Engineer: How does a small helical protein grip a surface where hydrophobic patches lie among charged side chains? The target is an HTH hxlR-type domain-containing protein from Pseudonocardiaceae, and the binder has 92 residues.

Target sequence: MADWDMPYRQQVRDTLAVLNGDWTVAVLAALAPGERRFGELRAEVNEVEERIGWASHTRPLSEKVLTTTLQRLHDEGLVERRAEGDRFGAVWYRLTPAGRSLLRALRSLVDWAREYRAPPP

Starting binder: SEEEKKKFRKEFAKQKAFIEEEAKKLSKRNQKEINNLLEGLSNLVEDLLDELDLSDEELERVIKFLRNLMQFVMFIVVGFEKEQKKEEEEEN

Co-folded model of the target and the binder:
């Protein structure tokens, strides 16, 4: 299979599969300014979705879906969870260095598409 | 399918216009950055939808990825809005 000849291609495919999770990019982007608690993160994602009006989602980001999304992003090393104090302390979510690097890569891809693939005049 | 591409292009144009309008509220420098990102995203839409012979399954994944990139650009706009509001508060 061509993937075993090109390990880089497999890493690219794995990364794209991660990025195509339903709420993956929105959650990562909402964490770019800094760490957030669960409710703040959910509210920020839903606020931005409402502003841009993408009706492709049948309903706002639910607590269940956000929980599942955060667990997946944590397992993939893109988001980390930080708890303050004991089990009743505040819980914060933030980007790992890999998560920030992924957002920078997305920005660079869009910049590249403008700089090197501009449409003919 | 061609109907899915047409639906997405209409959706994309609407959202691009919305983001362009929201970006007019930003500084000239930040507005230019957003417009550059939207131009790049428009190029990606053309490259991925018109220049690739995609199965229906591949097309669905590509459209989802492009929607995610549009969301990402909107989050950048929101970030610029918050940065400008903070700067205004510090001047007062």
């Amino acid at each position: 299979m061509a993937d075993w000849d090109m390990p880089y291609r497999q890493q690219v495919r794995d990364t794209l599969a991660v990025l195509n999770g339903d709420w993956t990019v929105a959650v990562l982007a909402a964490l770019a300014p800094g760490e957030r608690r669960f409710g703040e993160l959910r509210a920020e994602v839903n606020e931005v979705e409402e502003r841009i009006g993408w009706a492709s989602h049948t309903r706002p980001l639910s607590e269940k879906v956000l929980t599942t999304t955060l667990q997946r992003l944590h397992d993939e090393g893109l988001v980390e969870r930080r708890a303050e104090g004991d089990r009743f302390g505040a819980v914060w979510y933030r980007l790992t260095p890999a998560g920030r690097s992924l957002l920078r890569a997305l920005r660079s891809l869009v910049d590249w598409a403008r700089e090197y693939r501009a449409p003919p005049p | 399918s061609e109907e899915e591409k047409k639906k997405f292009r209409k959706e994309f144009a609407k959202q691009k216009a919305f983001i362009e309008e929201e970006a007019k509220k930003l500084s000239k420098r930040n507005q230019k950055e957003i417009n550059n990102l939207l131009e790049g995203l428009s190029n990606l839409v053309e490259d991925l939808l018109d220049e690739l012979d995609l199965s229906d399954e591949e097309l669905e994944r590509v459209i989802k990825f492009l929607r995610n990139l549009m969301q990402f650009v909107m989050f950048i706009v929101v970030g610029f809005e918050k940065e400008q509001k903070k700067e205004e508060e510090e001047e007062n």

Analyst: It has to cover those patches while leaving polar groups with partners or water. All structures and outcomes here are computed, and none has been checked by experiment. The binder's third helix lays F65, F72, M74 and F75 against largely nonpolar target surface. Its first helix meets the target's R51, I52 and W54, and its second follows the target from R107 to R117.

Engineer: Each trial edits the best design so far. What does I19V+L44Q do to the starting binder?

Analyst: It is predicted to be very damaging. Binder I19, in the first helix, only grazes the target's I52, while L44, in the second, rests on the target's V110 and A113. The edited binder has no reliable placement. A polar amide on that nonpolar patch is a plausible cause, but the shorter valine could contribute.

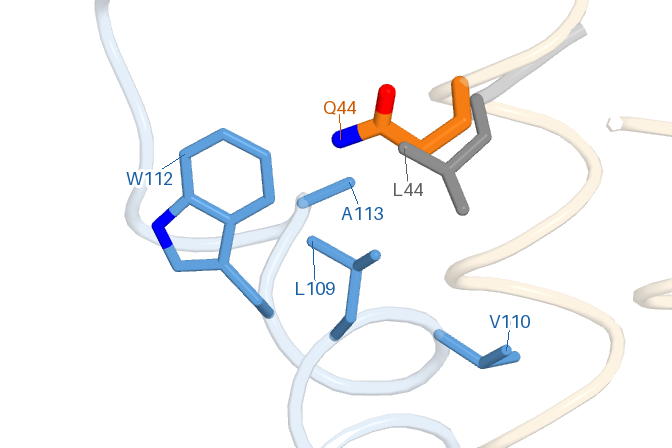
L44Q beside target L109, V110, W112 and A113, with the old side chain gray, the new one orange and target residues blue. Throughout, dashed lines are the polar contacts of just the one model drawn; some don't hold up in repeat predictions, and the text doesn't count them.

Engineer: What about Q15A?

Analyst: It is predicted to be tolerated, with no gain. In the first helix, glutamine hydrogen-bonds to the backbone of the target's I52 and touches both I52 and W54. Alanine keeps the touch and loses the bond, which therefore seems dispensable. The starting design stays.

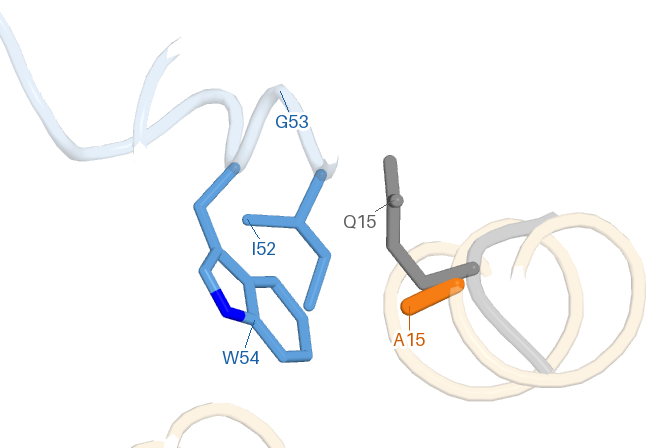
Q15A beside target I52, G53 and W54.

Engineer: And E4I+F75V?

Analyst: This pair is predicted to bind worse. Binder E4, early in the first helix, has no lasting contact, whereas F75 nestles among the target's A26, A29, A30, V45 and V48. No trustworthy complex emerges. Valine may be too small to fill that hollow, though the edits are not separated.

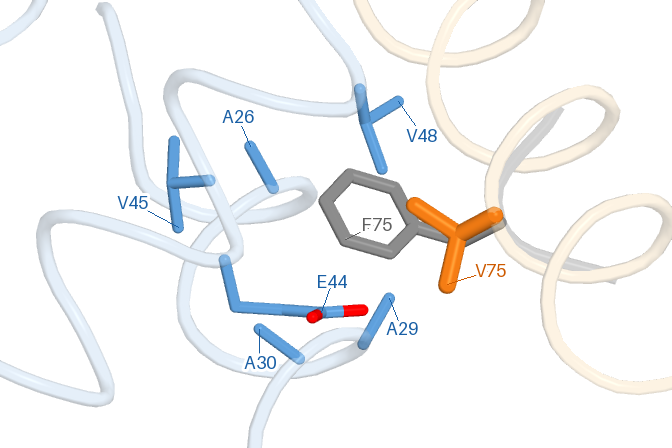
F75V among target A26, A29, A30, V45 and V48.

Engineer: How does K64G+F75V compare with the start?

Analyst: The prediction is much worse binding, again without a dependable arrangement. Besides losing the ring at 75, the third helix loses K64, which hydrogen-bonds to the backbone of the target's N20 and pairs with its D22. Glycine offers neither side-chain interaction and may loosen the helix. F75V recurring in poor designs is suggestive, but it never appears alone.

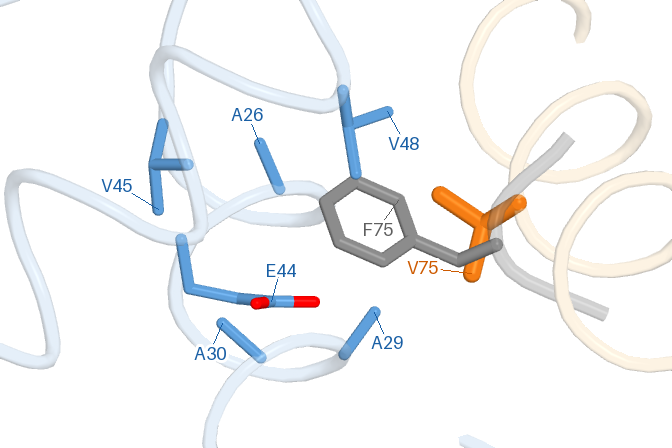
F75V with target A26, A29, A30, E44, V45 and V48.

Engineer: What happens with N43F+K82D?

Analyst: Together they are predicted to be tolerated and are not kept. In the second helix, phenylalanine gives up a hydrogen bond to the backbone of the target's A113 but lies against A113, R114 and R117. In the third, aspartate loses lysine's salt bridge to the target's E44, and also its proximity to the target's positive R36. Gains and losses may cancel.

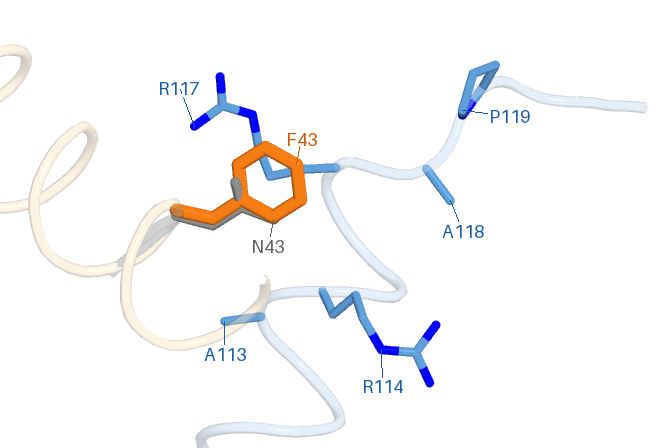
N43F beside target A113, R114 and R117.

Engineer: What does E11D+E81G do?

Analyst: It is predicted to be damaging. Binder E11, in the first helix, leans on the target's W54, and E81, in the third, forms a salt bridge with the target's R51. Aspartate has less reach and glycine cannot make that bridge. With the new placement uncertain, either could be responsible.

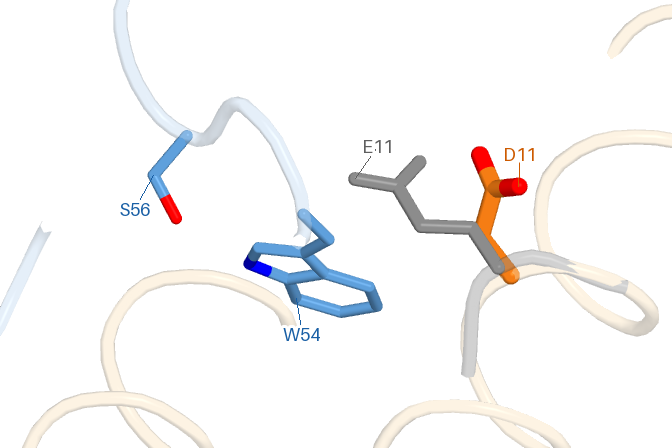
E11D beside target W54 and S56.

Engineer: How about N68D+G79D?

Analyst: This is predicted to be advantageous and becomes the best design so far. Both are in the third helix. Position 68 still touches the target's V25 but loses its hydrogen bond to the backbone of the target's L19. Binder K64 now bonds to the target backbone at L19 and G21, giving up its salt bridge to D22, and binder Q71 meets the target's A26.

D79 sits near the target's like-charged E44, where glycine made no contact, which hardly explains a gain. The rearrangement around K64 may help, as may replacing glycine within a helix.

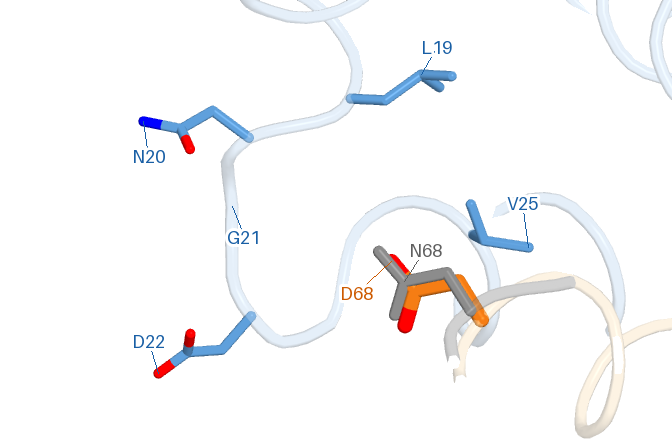
N68D beside target L19, N20, G21, D22 and V25.

Engineer: On that new base, what about L41F+F75Y?

Analyst: It is predicted to bind far worse, and no credible complex results. Binder L41, in the second helix, only brushes the target's V110, so a ring there might crowd the binder's own core. Tyrosine at 75 could push a hydroxyl into the target's alanine and valine hollow, with no evident partner. Both explanations are inferences.

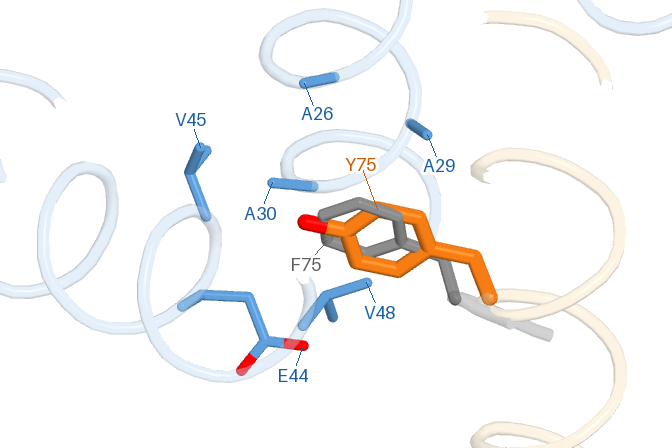
F75Y among target A26, A29, A30, V45 and V48.

Engineer: And D47G+K82R?

Analyst: Better binding is predicted, so both edits carry forward. Binder D47, in the second helix, paired with the target's R117 at the start, but by now has no persistent contact, and neither does glycine. R82, like lysine, bridges to the target's E44 near R36. The binder's L69 and V78 lose contact with the target's V110 and V48, respectively. These contacts do not explain the improvement.

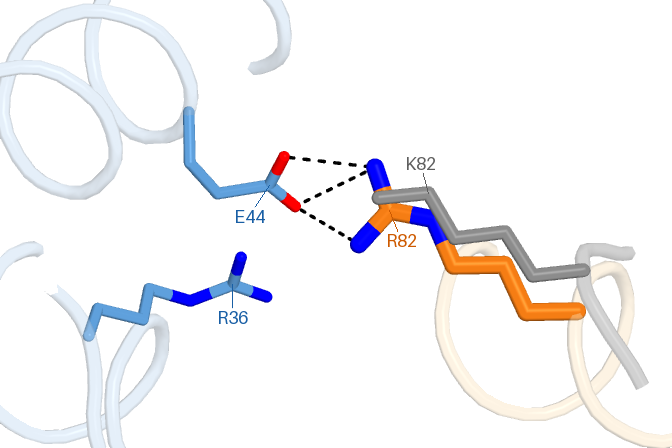
K82R beside target R36 and E44.

Engineer: What does Q71T do?

Analyst: It is predicted to be advantageous and joins the best design so far. In the third helix, glutamine's hydrogen bond to the target's E49 gives way to one from threonine to the target's W54. Binder R82 gains a salt bridge to the target's E47, while binder L44 leaves the target's L109. This edit stands alone, so it earns the credit. Perhaps a shorter polar side chain lets the helix seat better.

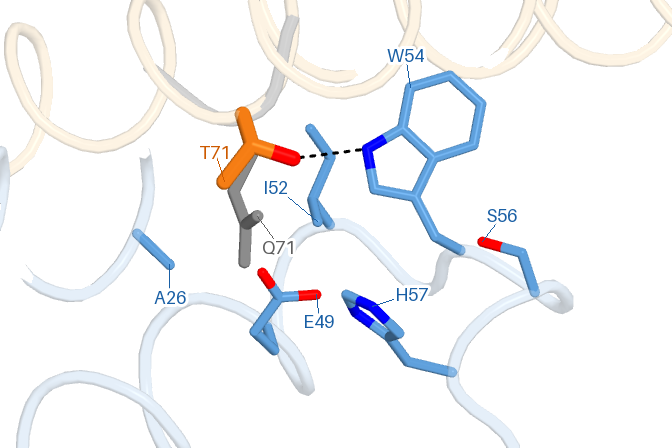
Q71T beside target A26, E49, I52 and W54.

Engineer: How does Q15A+F72L fare?

Analyst: It is predicted to be tolerated, and the best design so far stands. Alanine at 15 retains only the contact with the target's W54. In the third helix, F72 presses against the target's L103, L106 and R107, while leucine touches these lightly, along with V25 and A29. A smaller hydrophobic side chain apparently suffices.

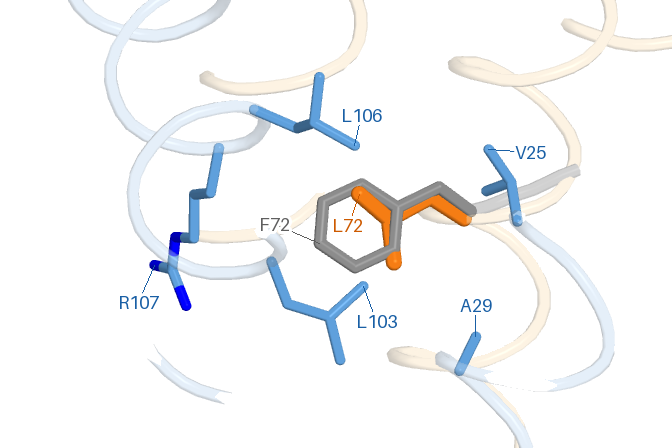
F72L among target V25, A29, L103, L106 and R107.

Engineer: What about Q15M+D68W?

Analyst: That is predicted to be severely damaging. Methionine keeps contact with the target's I52 and W54 without the hydrogen bond. Tryptophan spreads beyond the target's V25 to L19, G21 and D22, bonding to the D22 backbone. Binder K64 regains its bridge to that aspartate but loses its bond to the target's G21.

Since position 15 accepts alanine, I suspect the bulky ring disturbs the fit, though it is not isolated. More contact need not mean a better interface.

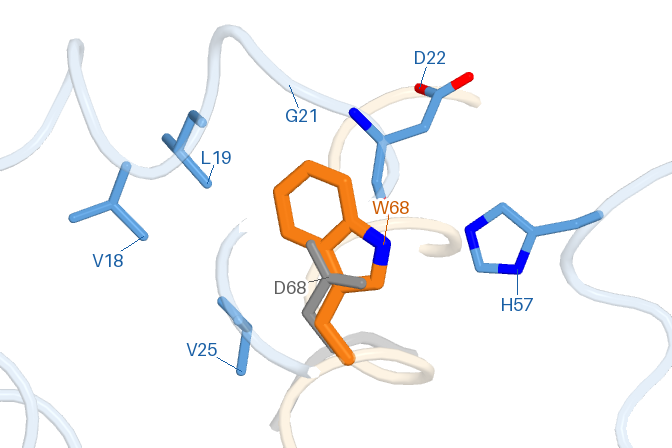
D68W beside target L19, G21, D22 and V25.

Engineer: And E11K+L44M?

Analyst: The pair is predicted to be tolerated and is not adopted. Lysine still lies against the target's W54 and adds a hydrogen bond to its G53 backbone. Methionine covers the target's V110 and A113 and reaches L109. Against that, binder N36 loses its bond to the target's R114, N43 its contact with the target's A113, and R82 its bridge to the target's E47. Length may matter more than charge at 11, and nonpolar character more than exact shape at 44.

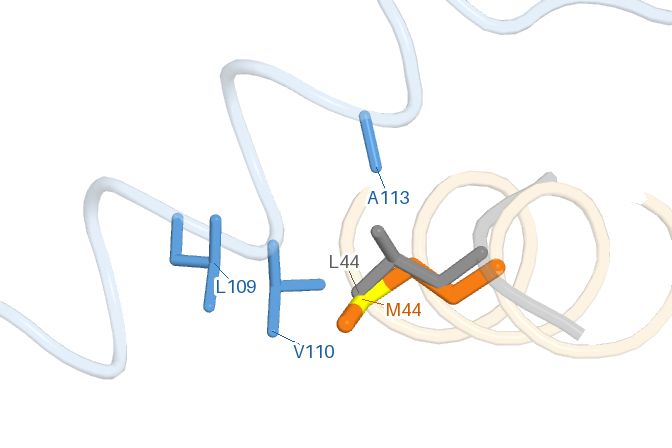
L44M beside target L109, V110 and A113.

Engineer: What comes of Q15F+L41S?

Analyst: Predicted binding is about the same, so nothing carries forward. Phenylalanine touches only the target's I52, and serine grazes the target's V110 as leucine did. Binder R67, M70 and T71 all lose the target's W54, with T71 instead touching the target's A26 and bonding to its E49. Binder L44 regains the target's L109. Threonine's advantage thus seems not to require the W54 bond.

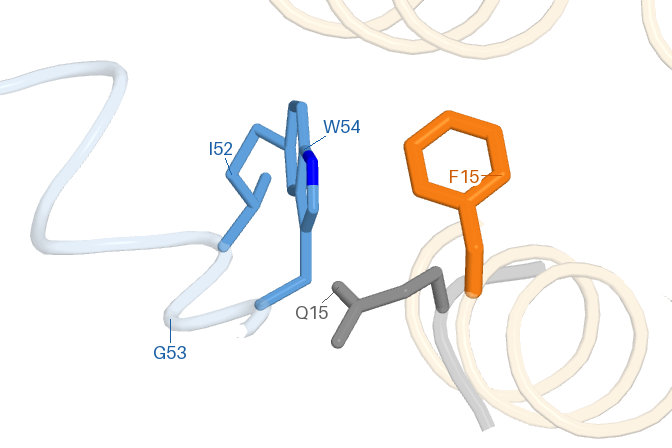
Q15F beside target I52, G53 and W54.

Engineer: What does T71Q+R82K do?

Analyst: It is predicted to bind worse. Both edits restore starting residues. Glutamine bonds to the target's E49 in place of W54, and lysine keeps the bridge to the target's E44 but not E47. Binder F72 gains contact with the target's A29. The result agrees with the earlier preference for threonine, while leaving arginine's share unresolved.

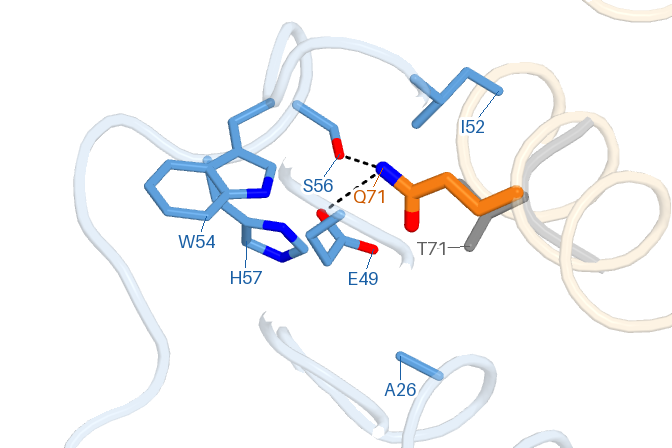
T71Q beside target A26, E49, I52 and W54.

Engineer: How about E51L+D79N?

Analyst: They are predicted to be tolerated, without displacing the best design so far. Binder E51, in the second helix, now only skims the target's Y116 and P119, and leucine makes no regular contact. D79 has come to rest on the target's P33, which asparagine touches more lightly. Binder E39 gains a bridge to the target's R117, and L44 reaches the target's L109. Neither removed charge appears essential.

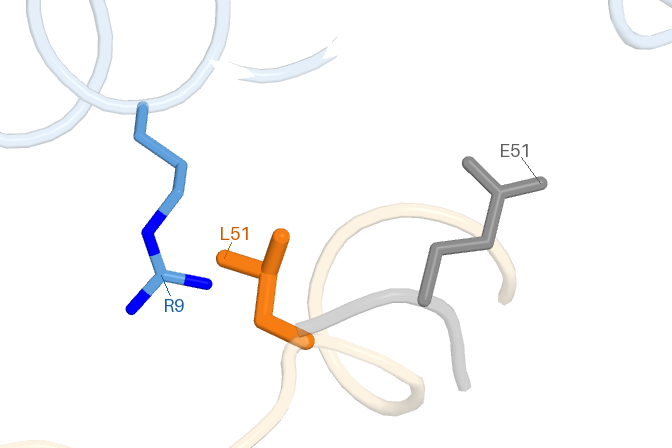
E51L with target R9, the old binder laid onto the new pose.

Engineer: And E33T+E81R?

Analyst: This is predicted to be damaging. In the second helix, threonine loses glutamate's salt bridge to the target's R107 and scarcely reaches it. Arginine at 81 loses the bridge to the target's R51, which also parts from binder E22. Binder M74 leaves the target's I52, although E11 gains a bond to the target's A55 backbone. Lost charge pairing is a likely cause, but the edits cannot be weighed separately.

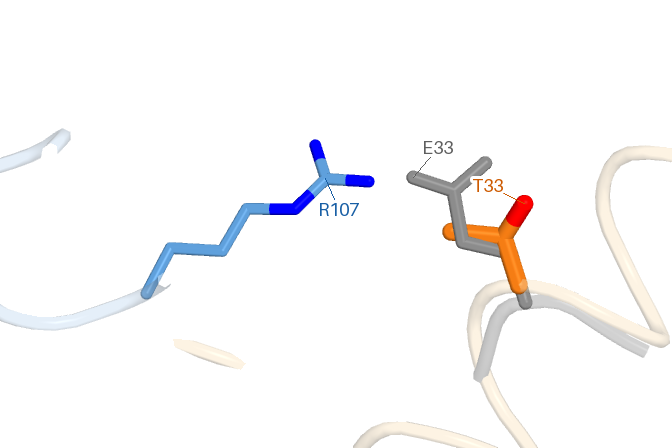
E33T beside target R107.

Engineer: Which design is best overall?

Analyst: The one carrying D47G+N68D+Q71T+G79D+K82R. It is predicted to bind far better than the start, with a confidently modelled interface.

Final binder: SEEEKKKFRKEFAKQKAFIEEEAKKLSKRNQKEINNLLEGLSNLVEGLLDELDLSDEELERVIKFLRDLMTFVMFIVVDFEREQKKEEEEEN

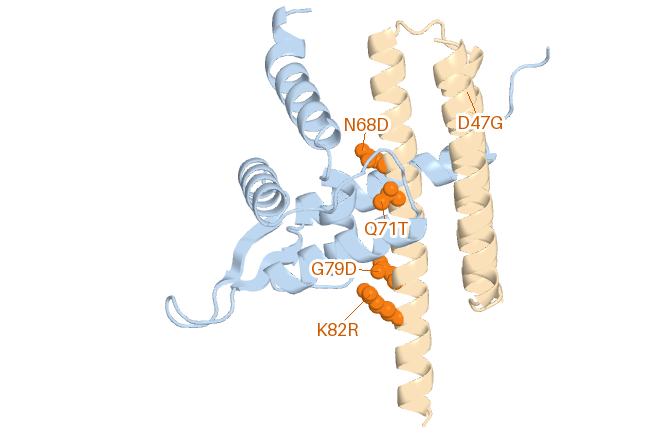
The final complex, with the target pale blue, the binder pale orange and side chains that differ from the start as orange spheres.

Engineer: What does this target want from a binder?

Analyst: The predictions favor a hydrophobic center: binder F75 in the hollow between the target's A26 and V48, M74 beside it, F65, L69 and F72 along the target's L106, and leucine or methionine at 44 against the target's V110 and A113. Around it, they favor compact polar residues at 68 and 71, with threonine at 71 the one isolated gain, and K64 reaching the target's backbone. At the rim, they favor keeping binder E22, E33 and E81 opposite the target's R51 and R107, with R82 facing its acidic side chains. Binder positions 15 and 43 look permissive.

The designs predicted to bind worse caution against valine or tyrosine at 75, glutamine at 44, tryptophan at 68, glycine at 64 and removing the acids that face the target's arginines. Each of those warnings rests on paired edits.